# Substitutions in a minibinder against a Haloarcula NUDIX hydrolase

The target is a NUDIX hydrolase from the archaeon Haloarcula, and the sequence used may represent one domain of the protein.

Target sequence: MVSDGETREDVQDRLERLEQVYGAVTVNQTTYEVDDERYRRVATGSGREGAEVHVVVRNEADDVLVREGERGWTVPRGQIAGEETPEAAAKRIVRENVGVNCVIEDIDSAIITGYCNSDDPSAETVYQLVIVFAADVDEPPSTETDQVRWDAEPSVAGVESVR

Starting binder, 82 residues: SELREFILPGPDGASITIVRDDNKVTMTLRTPKLPINYMRADLSHPDAPLRFRAAVELFAFLAERNGIDPDEFRRRVEEIRQ

Folding the sequences together gives this model.
Amino acid sequence: MVSDGETREDVQDRLERLEQVYGAVTVNQTTYEVDDERYRRVATGSGREGAEVHVVVRNEADDVLVREGERGWTVPRGQIAGEETPEAAAKRIVRENVGVNCVIEDIDSAIITGYCNSDDPSAETVYQLVIVFAADVDEPPSTETDQVRWDAEPSVAGVESVR
Amino acid sequence: SELREFILPGPDGASITIVRDDNKVTMTLRTPKLPINYMRADLSHPDAPLRFRAAVELFAFLAERNGIDPDEFRRRVEEIRQ
């Protein structure tokens, strides 16, 4: 299931809250022109609510916790549900994806994807938001399995989009 | 204290804009071909100095990649912080 698209105002409200909590937020924003069919799928969605979170969980060695996904190894990720804060969602998602508790240390970045309707230029752009958090592992249980491991050189992070 | 703004133009339509309104700072890199990168900060926040410094270095790197003088960018940011 995918998240519903958000208005510009919804995304701005989320960014304002992040700025208020963390003091600063770095944003990477891309906007695509898509046909009416794809635009409507994003605008109405089919299941999930709210923004998505990705969580970069590190250990003392600075390795990143990753799990096996459909397209390779990824950080824990999932949708914000109900009325939970993005931070509460991040902690829940880490527990669900990889079975550990974490402490949210910082926001790494926000990633915004906009969709313009090329068949109807008067339609508002809709957005999908990903909030990338930095976290430390809270407890030291064994976490590695065939599907969960620590990775020394992951390709995921907001700042990594520059390096 | 009021609105302050600097615009640093580069080649091929690239630019960096730095805007400060009271304690709120936004830095934006625009190019015709790349995603928009921006940072929003509240300079009154106790954690802002560290995160703002990291963002300035990121944007200096992006400035250089887009033909904008990174040292001039850093100078303008320091002016707007004062």
């Amino acid at each position: 299931m995918v998240s519903d698209g958000e208005t510009r105002e919804d995304v701005q409200d989320r960014l304002e809250r992040l700025e208020q909590v963390y003091g600063a937020v770095t944003v990477n924003q891309t906007t695509y022109e898509v046909d009416d069919e794809r635009y409507r799928r994003v605008a109405t969605g089919s299941g999930r609510e709210g923004a998505e979170v990705h969580v970069v969980v590190r250990n003392e060695a600075d390795d990143v916790l990753v799990r096996e996904g459909e397209r390779g190894w990824t950080v824990p990720r999932g949708q914000i549900a109900g009325e939970e804060t993005p931070e509460a969602a991040a902690k829940r998602i880490v527990r669900e994806n990889v079975g550990v508790n974490c402490v949210i240390e910082d926001i790494d970045s926000a990633i915004i994807t906009g969709y313009c309707n090329s068949d109807d230029p008067s339609a508002e752009t809709v957005y999908q938001l990903v909030i990338v958090f930095a976290a430390d592992v809270d407890e030291p249980p064994s976490t590695e399995t065939d599907q969960v491991r620590w990775d020394a050189e992951p390709s995921v992070a907001g700042v990594e989009s520059v390096r | 204290s009021e609105l302050r703004e600097f615009i640093l133009p580069g080649p091929d339509g690239a630019s960096i804009t730095i805007v400060r309104d009271d304690n709120k700072v936004t830095m934006t890199l625009r190019t015709p071909k790349l995603p928009i990168n921006y940072m929003r900060a509240d300079l009154s926040h106790p954690d802002a100095p560290l995160r703002f410094r990291a963002a300035v270095e990121l944007f200096a790197f992006l400035a250089e990649r887009n033909g904008i003088d990174p040292d001039e960018f850093r100078r303008r940011v320091e002016e707007i912080r004062q």

The site comprises a target helix bearing Q12, L15, E16 and E19 to Y22, a turn at G23, and a strand from A24 to T31, with D106 nearby. The binder's fourth strand pairs with this strand, joining the backbones of binder I36, Y38, R40 and D42 to target Q29, V27, V25 and G23, respectively. The binder's following loop and first helix meet the region around target Y22.

All structures here are computed models, so every effect on binding is a prediction rather than a measurement. Each candidate is made from the running best, initially the starting binder, and compared with it.

## Y38→R

Y38→R is predicted to impair binding severely. Binder Y38, on the fourth strand, shares backbone hydrogen bonding with target V27 and rests against it. With arginine, no reliable complex emerges. A charged side chain probably suits this nonpolar contact poorly, and the starting binder is retained.

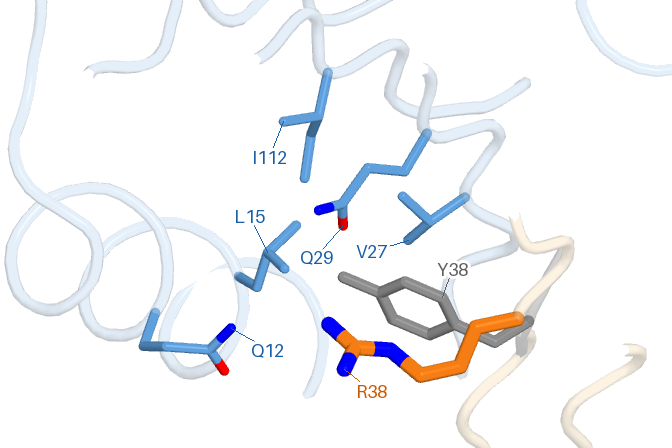
Y38→R overlaid on the earlier pose near target L15, V27 and Q29, with the old side chain gray, the new one orange and target residues blue. These views use one predicted model apiece and draw its polar contacts as dashes; some don't hold up in repeat predictions, and the text doesn't count them.

## R51→K

Predicted binding is stronger with R51→K. From the binder's first helix, arginine forms a salt bridge with target D106, hydrogen-bonds to the backbone of Y22, and lies against both residues. Lysine keeps these polar interactions but settles against target A24 instead. Its smaller charged group may fit the space more easily. This candidate becomes the running best.

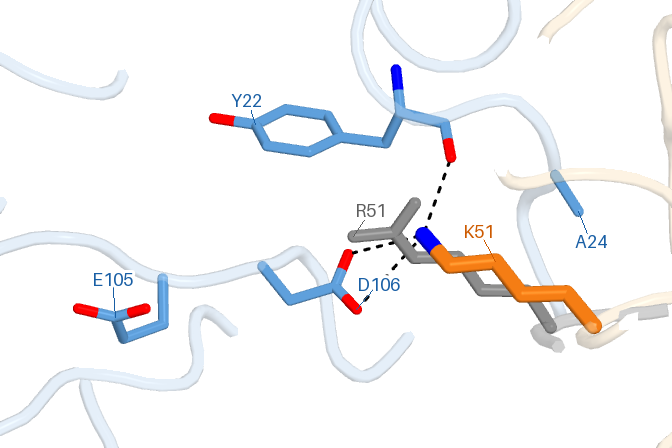
R51→K with target Y22, A24, E105 and D106.

## R40→Q

R40→Q has a negative predicted effect. Binder R40, within the paired strand, hydrogen-bonds to target Q12 and forms a salt bridge with E19. Glutamine preserves the Q12 bond and the backbone pairing with target V25, but offers E19 only a neutral hydrogen bond. Binder Y38 also loses a hydrogen bond that it makes to target Q29 in the running best. The acidic helix face appears to favor a positive charge, and R40 stays.

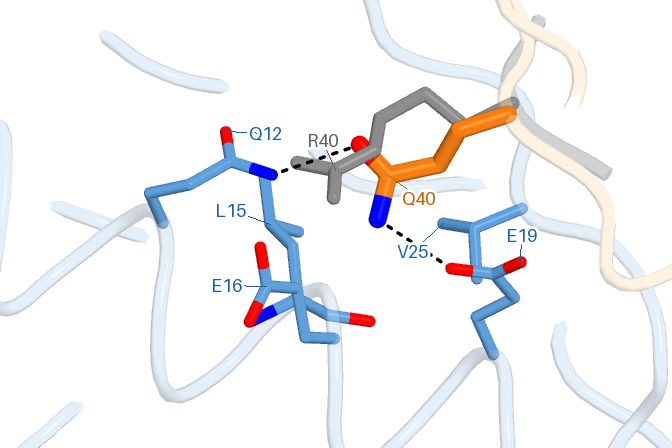
R40→Q with target Q12, L15, E16, E19 and V25.

## A41→K

Predicted affinity decreases sharply with A41→K. Binder A41 sits on the fourth strand in close contact with target A24, whereas the lysine variant cannot be placed with confidence. A long, charged side chain probably finds no room where a methyl group fits. Alanine is kept.

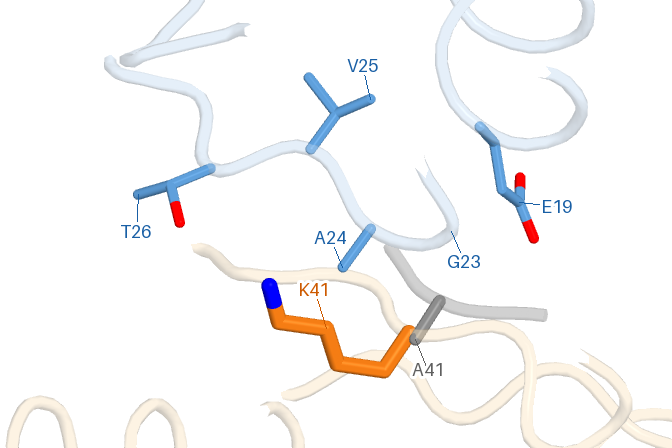
A41→K overlaid on the earlier pose near target G23, A24, V25 and T26.

## K51→E

K51→E is predicted to diminish binding greatly. Binder K51 pairs with target D106 and donates a hydrogen bond to the Y22 backbone. Glutamate can do neither and would bring a negative charge close to D106. This likely explains the absence of a well-defined complex, and lysine remains.

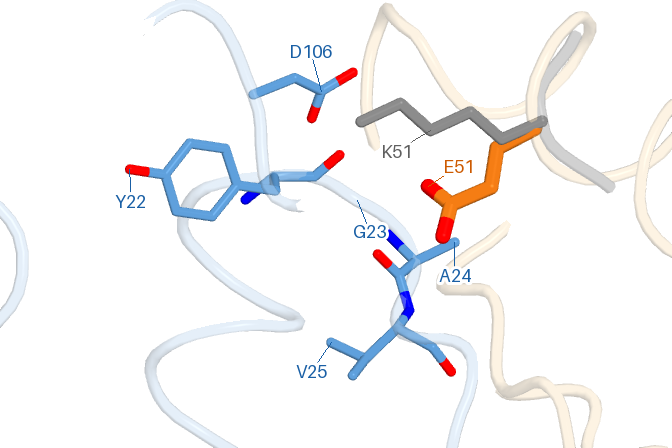
K51→E overlaid on the earlier pose near target Y22, A24 and D106.

## A41→Y

With A41→Y, predicted binding is much weaker. The compact contact between binder A41 and target A24 gives way to an uncertain binding arrangement. Since neutral tyrosine fares poorly just as lysine does, bulk is the likely shared problem. The substitution is discarded.

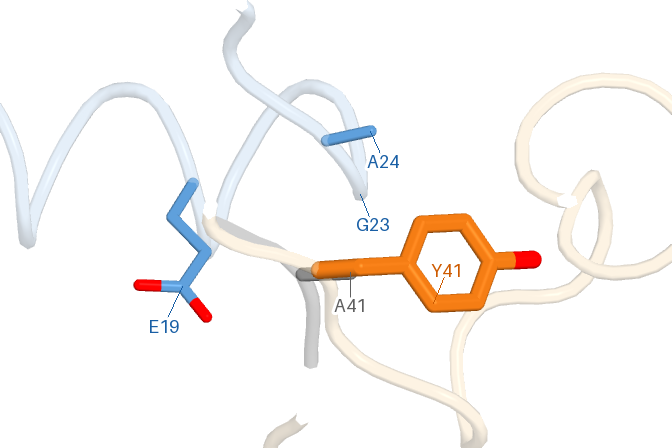
A41→Y with target E19, G23 and A24.

## I36→R

I36→R leaves predicted binding essentially unchanged. At the beginning of the binder's fourth strand, both residues pair with target Q29 through the backbone. Arginine adds no steady side-chain interaction, which may explain why such different chemistry matters so little. The running best keeps isoleucine.

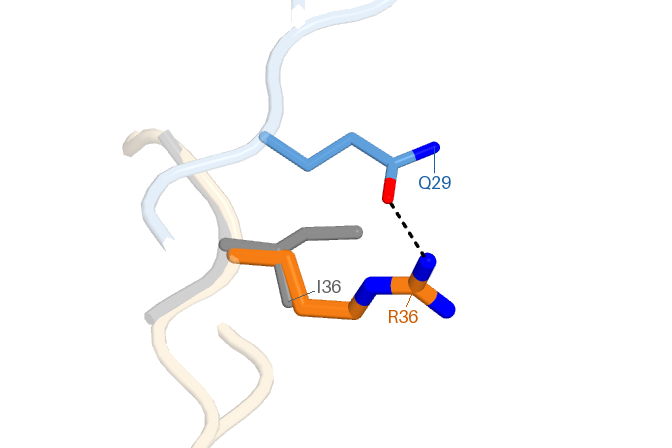
I36→R with target Q29.

## P35→T/Y38→H/M39→F/R40→L

The predicted effect of P35→T/Y38→H/M39→F/R40→L is negative. The binder adopts a different pose. Its loop residue 35 leaves target N28 and only grazes V25, while H38 and F39 merely brush target Q29. The pairing of position 38 with target V27 disappears, and L40 retains none of arginine's interactions with target Q12, E19 and V25. Losing that charge may contribute, but the individual effects cannot be separated. The set is not carried forward.

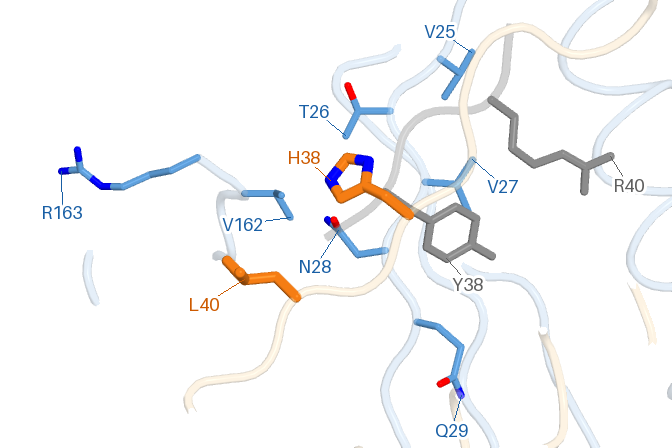
Y38→H and R40→L with target V25 to Q29, V162 and R163.

## M39→F

M39→F alone is predicted to improve binding. Methionine at this binder strand position makes only glancing contact with target A24, V25 and T26, whereas phenylalanine sits firmly against A24. The rigid ring plausibly covers this small nonpolar residue better, outweighing the loss of the hydrogen bond from binder Y38 to target Q29. A useful substitution can thus be hidden within an unfavorable combination. F39 joins K51 in the running best.

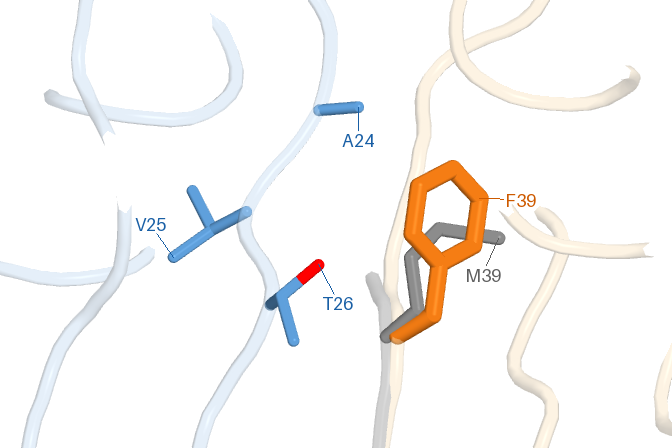
M39→F with target A24, V25 and T26.

## F39→T

Predicted affinity decreases with F39→T. Threonine hydrogen-bonds to target T26, and binder Y38 regains its bond to target Q29. However, the ring's contact with target A24 is lost, along with the salt bridge from binder K24 to target E19 and the contact of binder A48 with target G23. The added hydrogen bonds apparently do not compensate, so phenylalanine stays.

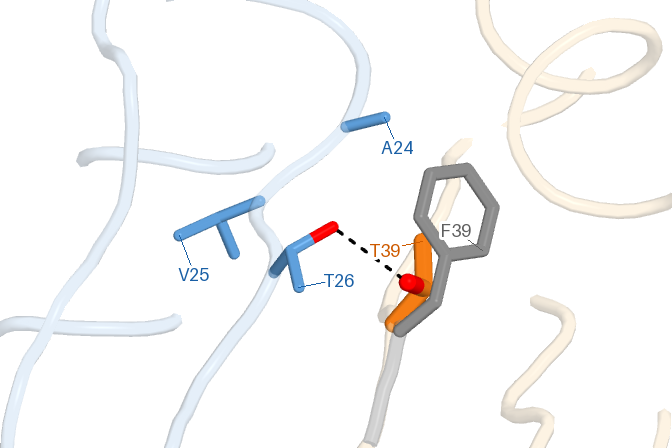
F39→T with target A24, V25 and T26.

## H45→S

H45→S has a strongly negative predicted effect. From the loop after the binder's fourth strand, histidine hydrogen-bonds to the backbone of target V21 and covers Y22 and G23. The serine variant yields no dependable pose. Serine is probably too short to reach the same backbone and has no ring to lay over the turn. Histidine is retained.

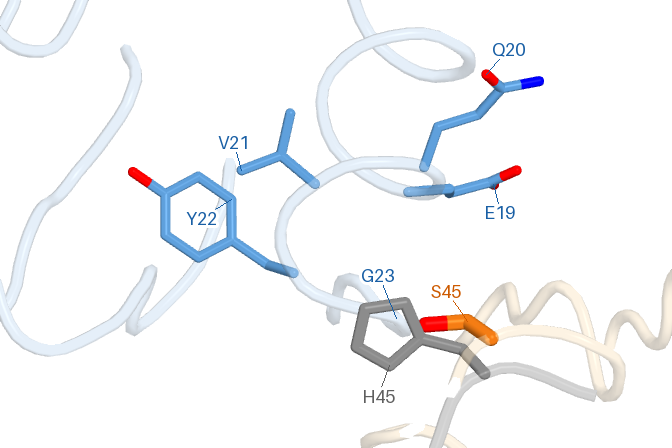
H45→S with target E19 to G23.

## K51→G

K51→G is predicted to impair binding severely. Glycine removes the binder side chain that links target Y22, A24 and D106, and the complex becomes poorly defined. It may also destabilize the binder's helix. Together with the glutamate result, this suggests that the site needs a positive group as well as freedom from repulsion. K51 remains.

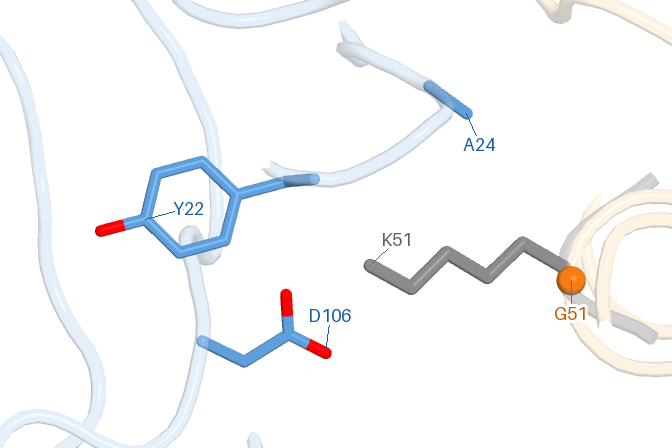
K51→G overlaid on the earlier pose near target Y22, A24 and D106.

## N37→E

Predicted affinity is about the same with N37→E. Binder N37, on the paired strand, hydrogen-bonds to target N28, while glutamate only skims T26, V27 and N28. That bond appears dispensable, perhaps because water can satisfy the same polar groups. The running best is unchanged.

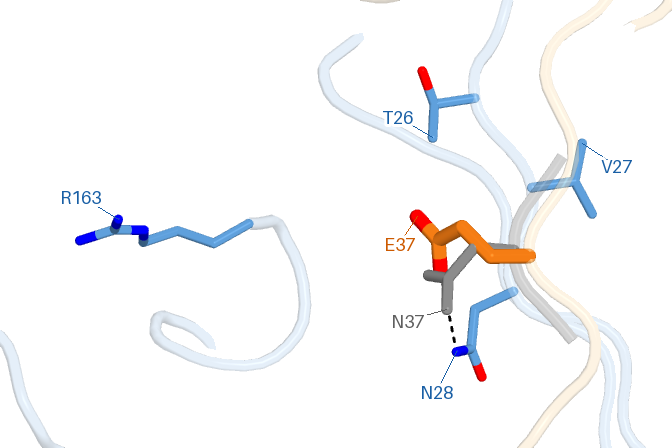
N37→E with target T26, V27, N28 and R163.

## I36→Y/D42→V/H45→Y/K51→N

Predicted binding is far weaker with I36→Y/D42→V/H45→Y/K51→N. No credible pose is obtained. The substitutions affect both ends of the strand pairing, at target Q29 and G23, and replace the binder side chains that bond to target V21, Y22 and D106. Earlier results make the loss of H45 and K51 plausible causes, although none of these changes is tested alone. All are discarded.

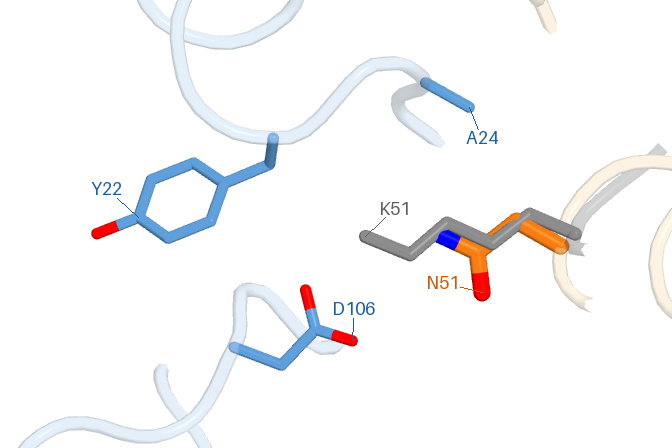
K51→N overlaid on the earlier pose near target Y22, A24 and D106.

## K24→H/F39→E/R40→M/H45→F

K24→H/F39→E/R40→M/H45→F is predicted to diminish binding markedly. In the running best, binder K24 reaches from the third strand to form salt bridges with target E16 and E19, and binder R40 also pairs with E19. The candidate removes these positive charges and replaces the rings that meet target A24 and the Y22 turn. In its altered pose, binder H24 and F45 have no lasting target contact, and E39 and M40 only graze target Q29. Poorer charge matching may contribute, but no single cause is isolated. The set is dropped.

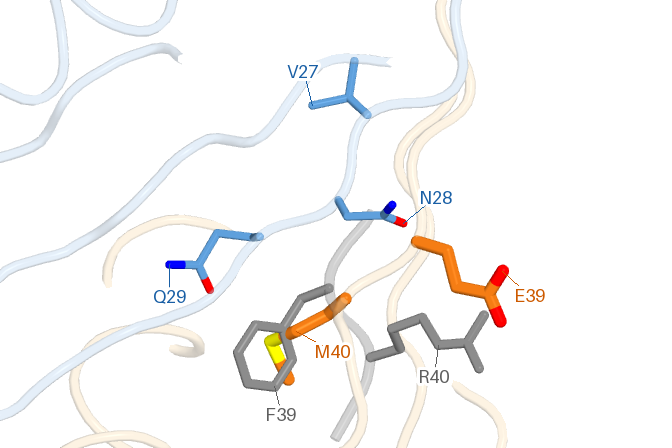
R40→M and F39→E near target V27, N28 and Q29, with the old binder overlaid on the new pose.

## I7→V/Y38→L/D42→N/L50→A

Predicted affinity increases with I7→V/Y38→L/D42→N/L50→A. Binder positions 7, in the first strand, and 50, in the first helix, have no persistent target contact before or after. Leucine preserves tyrosine's backbone pairing and side-chain contact with target V27, so an aromatic ring seems unnecessary there. Binder N42 keeps aspartate's contacts with target E19 and G23 without placing a negative charge beside E19. Relief of that repulsion is a plausible explanation, but the gain can be assigned only to the group. This candidate becomes the running best.

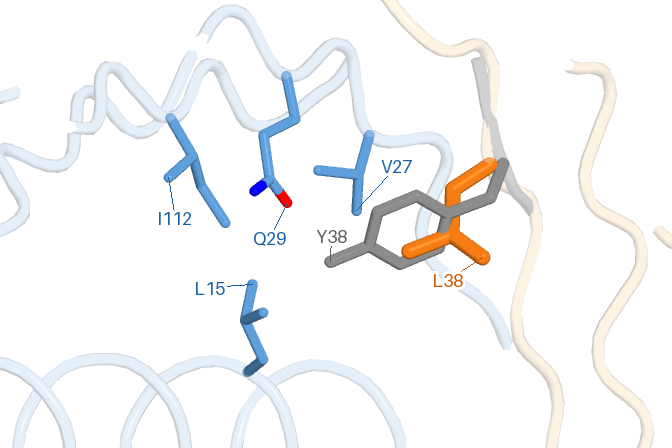
Y38→L with target L15, V27, Q29 and I112.

## L38→Q/F39→I/H45→R/A48→V

The predicted effect of L38→Q/F39→I/H45→R/A48→V is strongly negative. The binder residues being replaced contact target V27, A24, the V21 to G23 segment and G23, respectively, and the variant has no trustworthy placement. Glutamine brings polarity to a nonpolar contact, positions 39 and 45 lose their rings, and valine may crowd the target glycine. Any of these could contribute, and the running best stands.

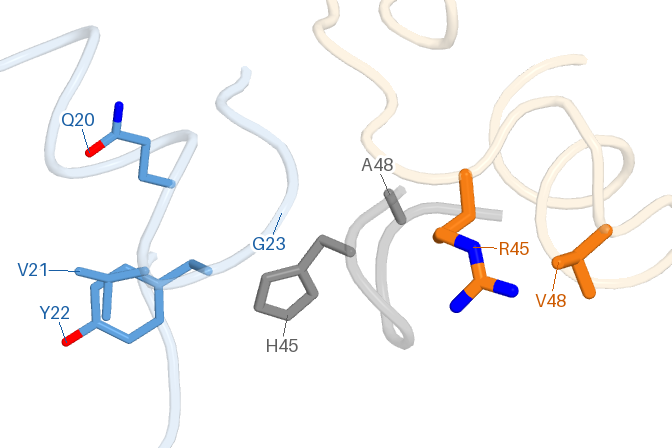
H45→R and A48→V overlaid on the earlier pose near target Q20 to G23.

## Final design

The best design overall carries I7→V/Y38→L/M39→F/D42→N/L50→A/R51→K. Its interface is modeled with confidence, and its predicted binding is much stronger than that of the starting binder.

Final sequence: SELREFVLPGPDGASITIVRDDNKVTMTLRTPKLPINLFRANLSHPDAPAKFRAAVELFAFLAERNGIDPDEFRRRVEEIRQ

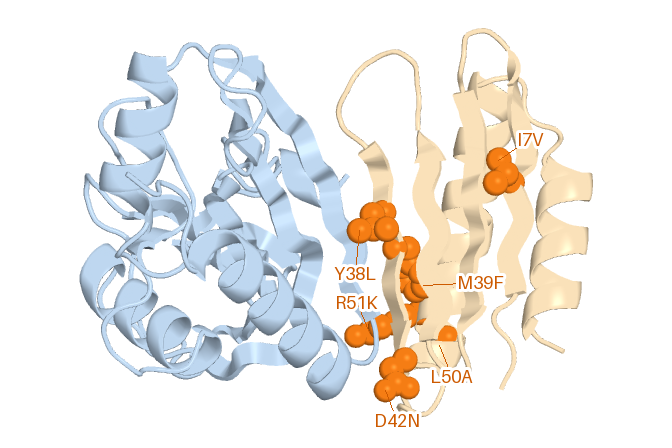
The whole final complex, with the target pale blue, the binder pale orange and side chains that differ from the start as orange spheres.

## What the predictions favor

The predictions favor a binder strand whose positions 36, 38, 40 and 42 pair with the backbone of target Q29, V27, V25 and G23. Along it, they favor leucine or tyrosine at 38 against target V27, and phenylalanine at 39 and a small alanine at 41 against target A24. Binder H45 suits the target turn, where its ring combines surface contact with a backbone hydrogen bond. Binder A48 also lies against the turn, although it is never varied alone.

Positive side chains suit the target's acidic patches: binder R40 and K24 face E16 and E19, and binder K51 meets D106, where lysine is preferred to arginine. The evidence is direct for positions 40 and 51 and only suggestive for 24. Neutral asparagine at 42 suits the neighborhood of target E19, though its benefit is not isolated. Binder positions 36 and 37 tolerate the charged replacements tried.

The models argue against arginine at binder position 38, bulky residues at 41, small polar replacements for the rings at 39 and 45, and loss of the positive charge at 40 or 51.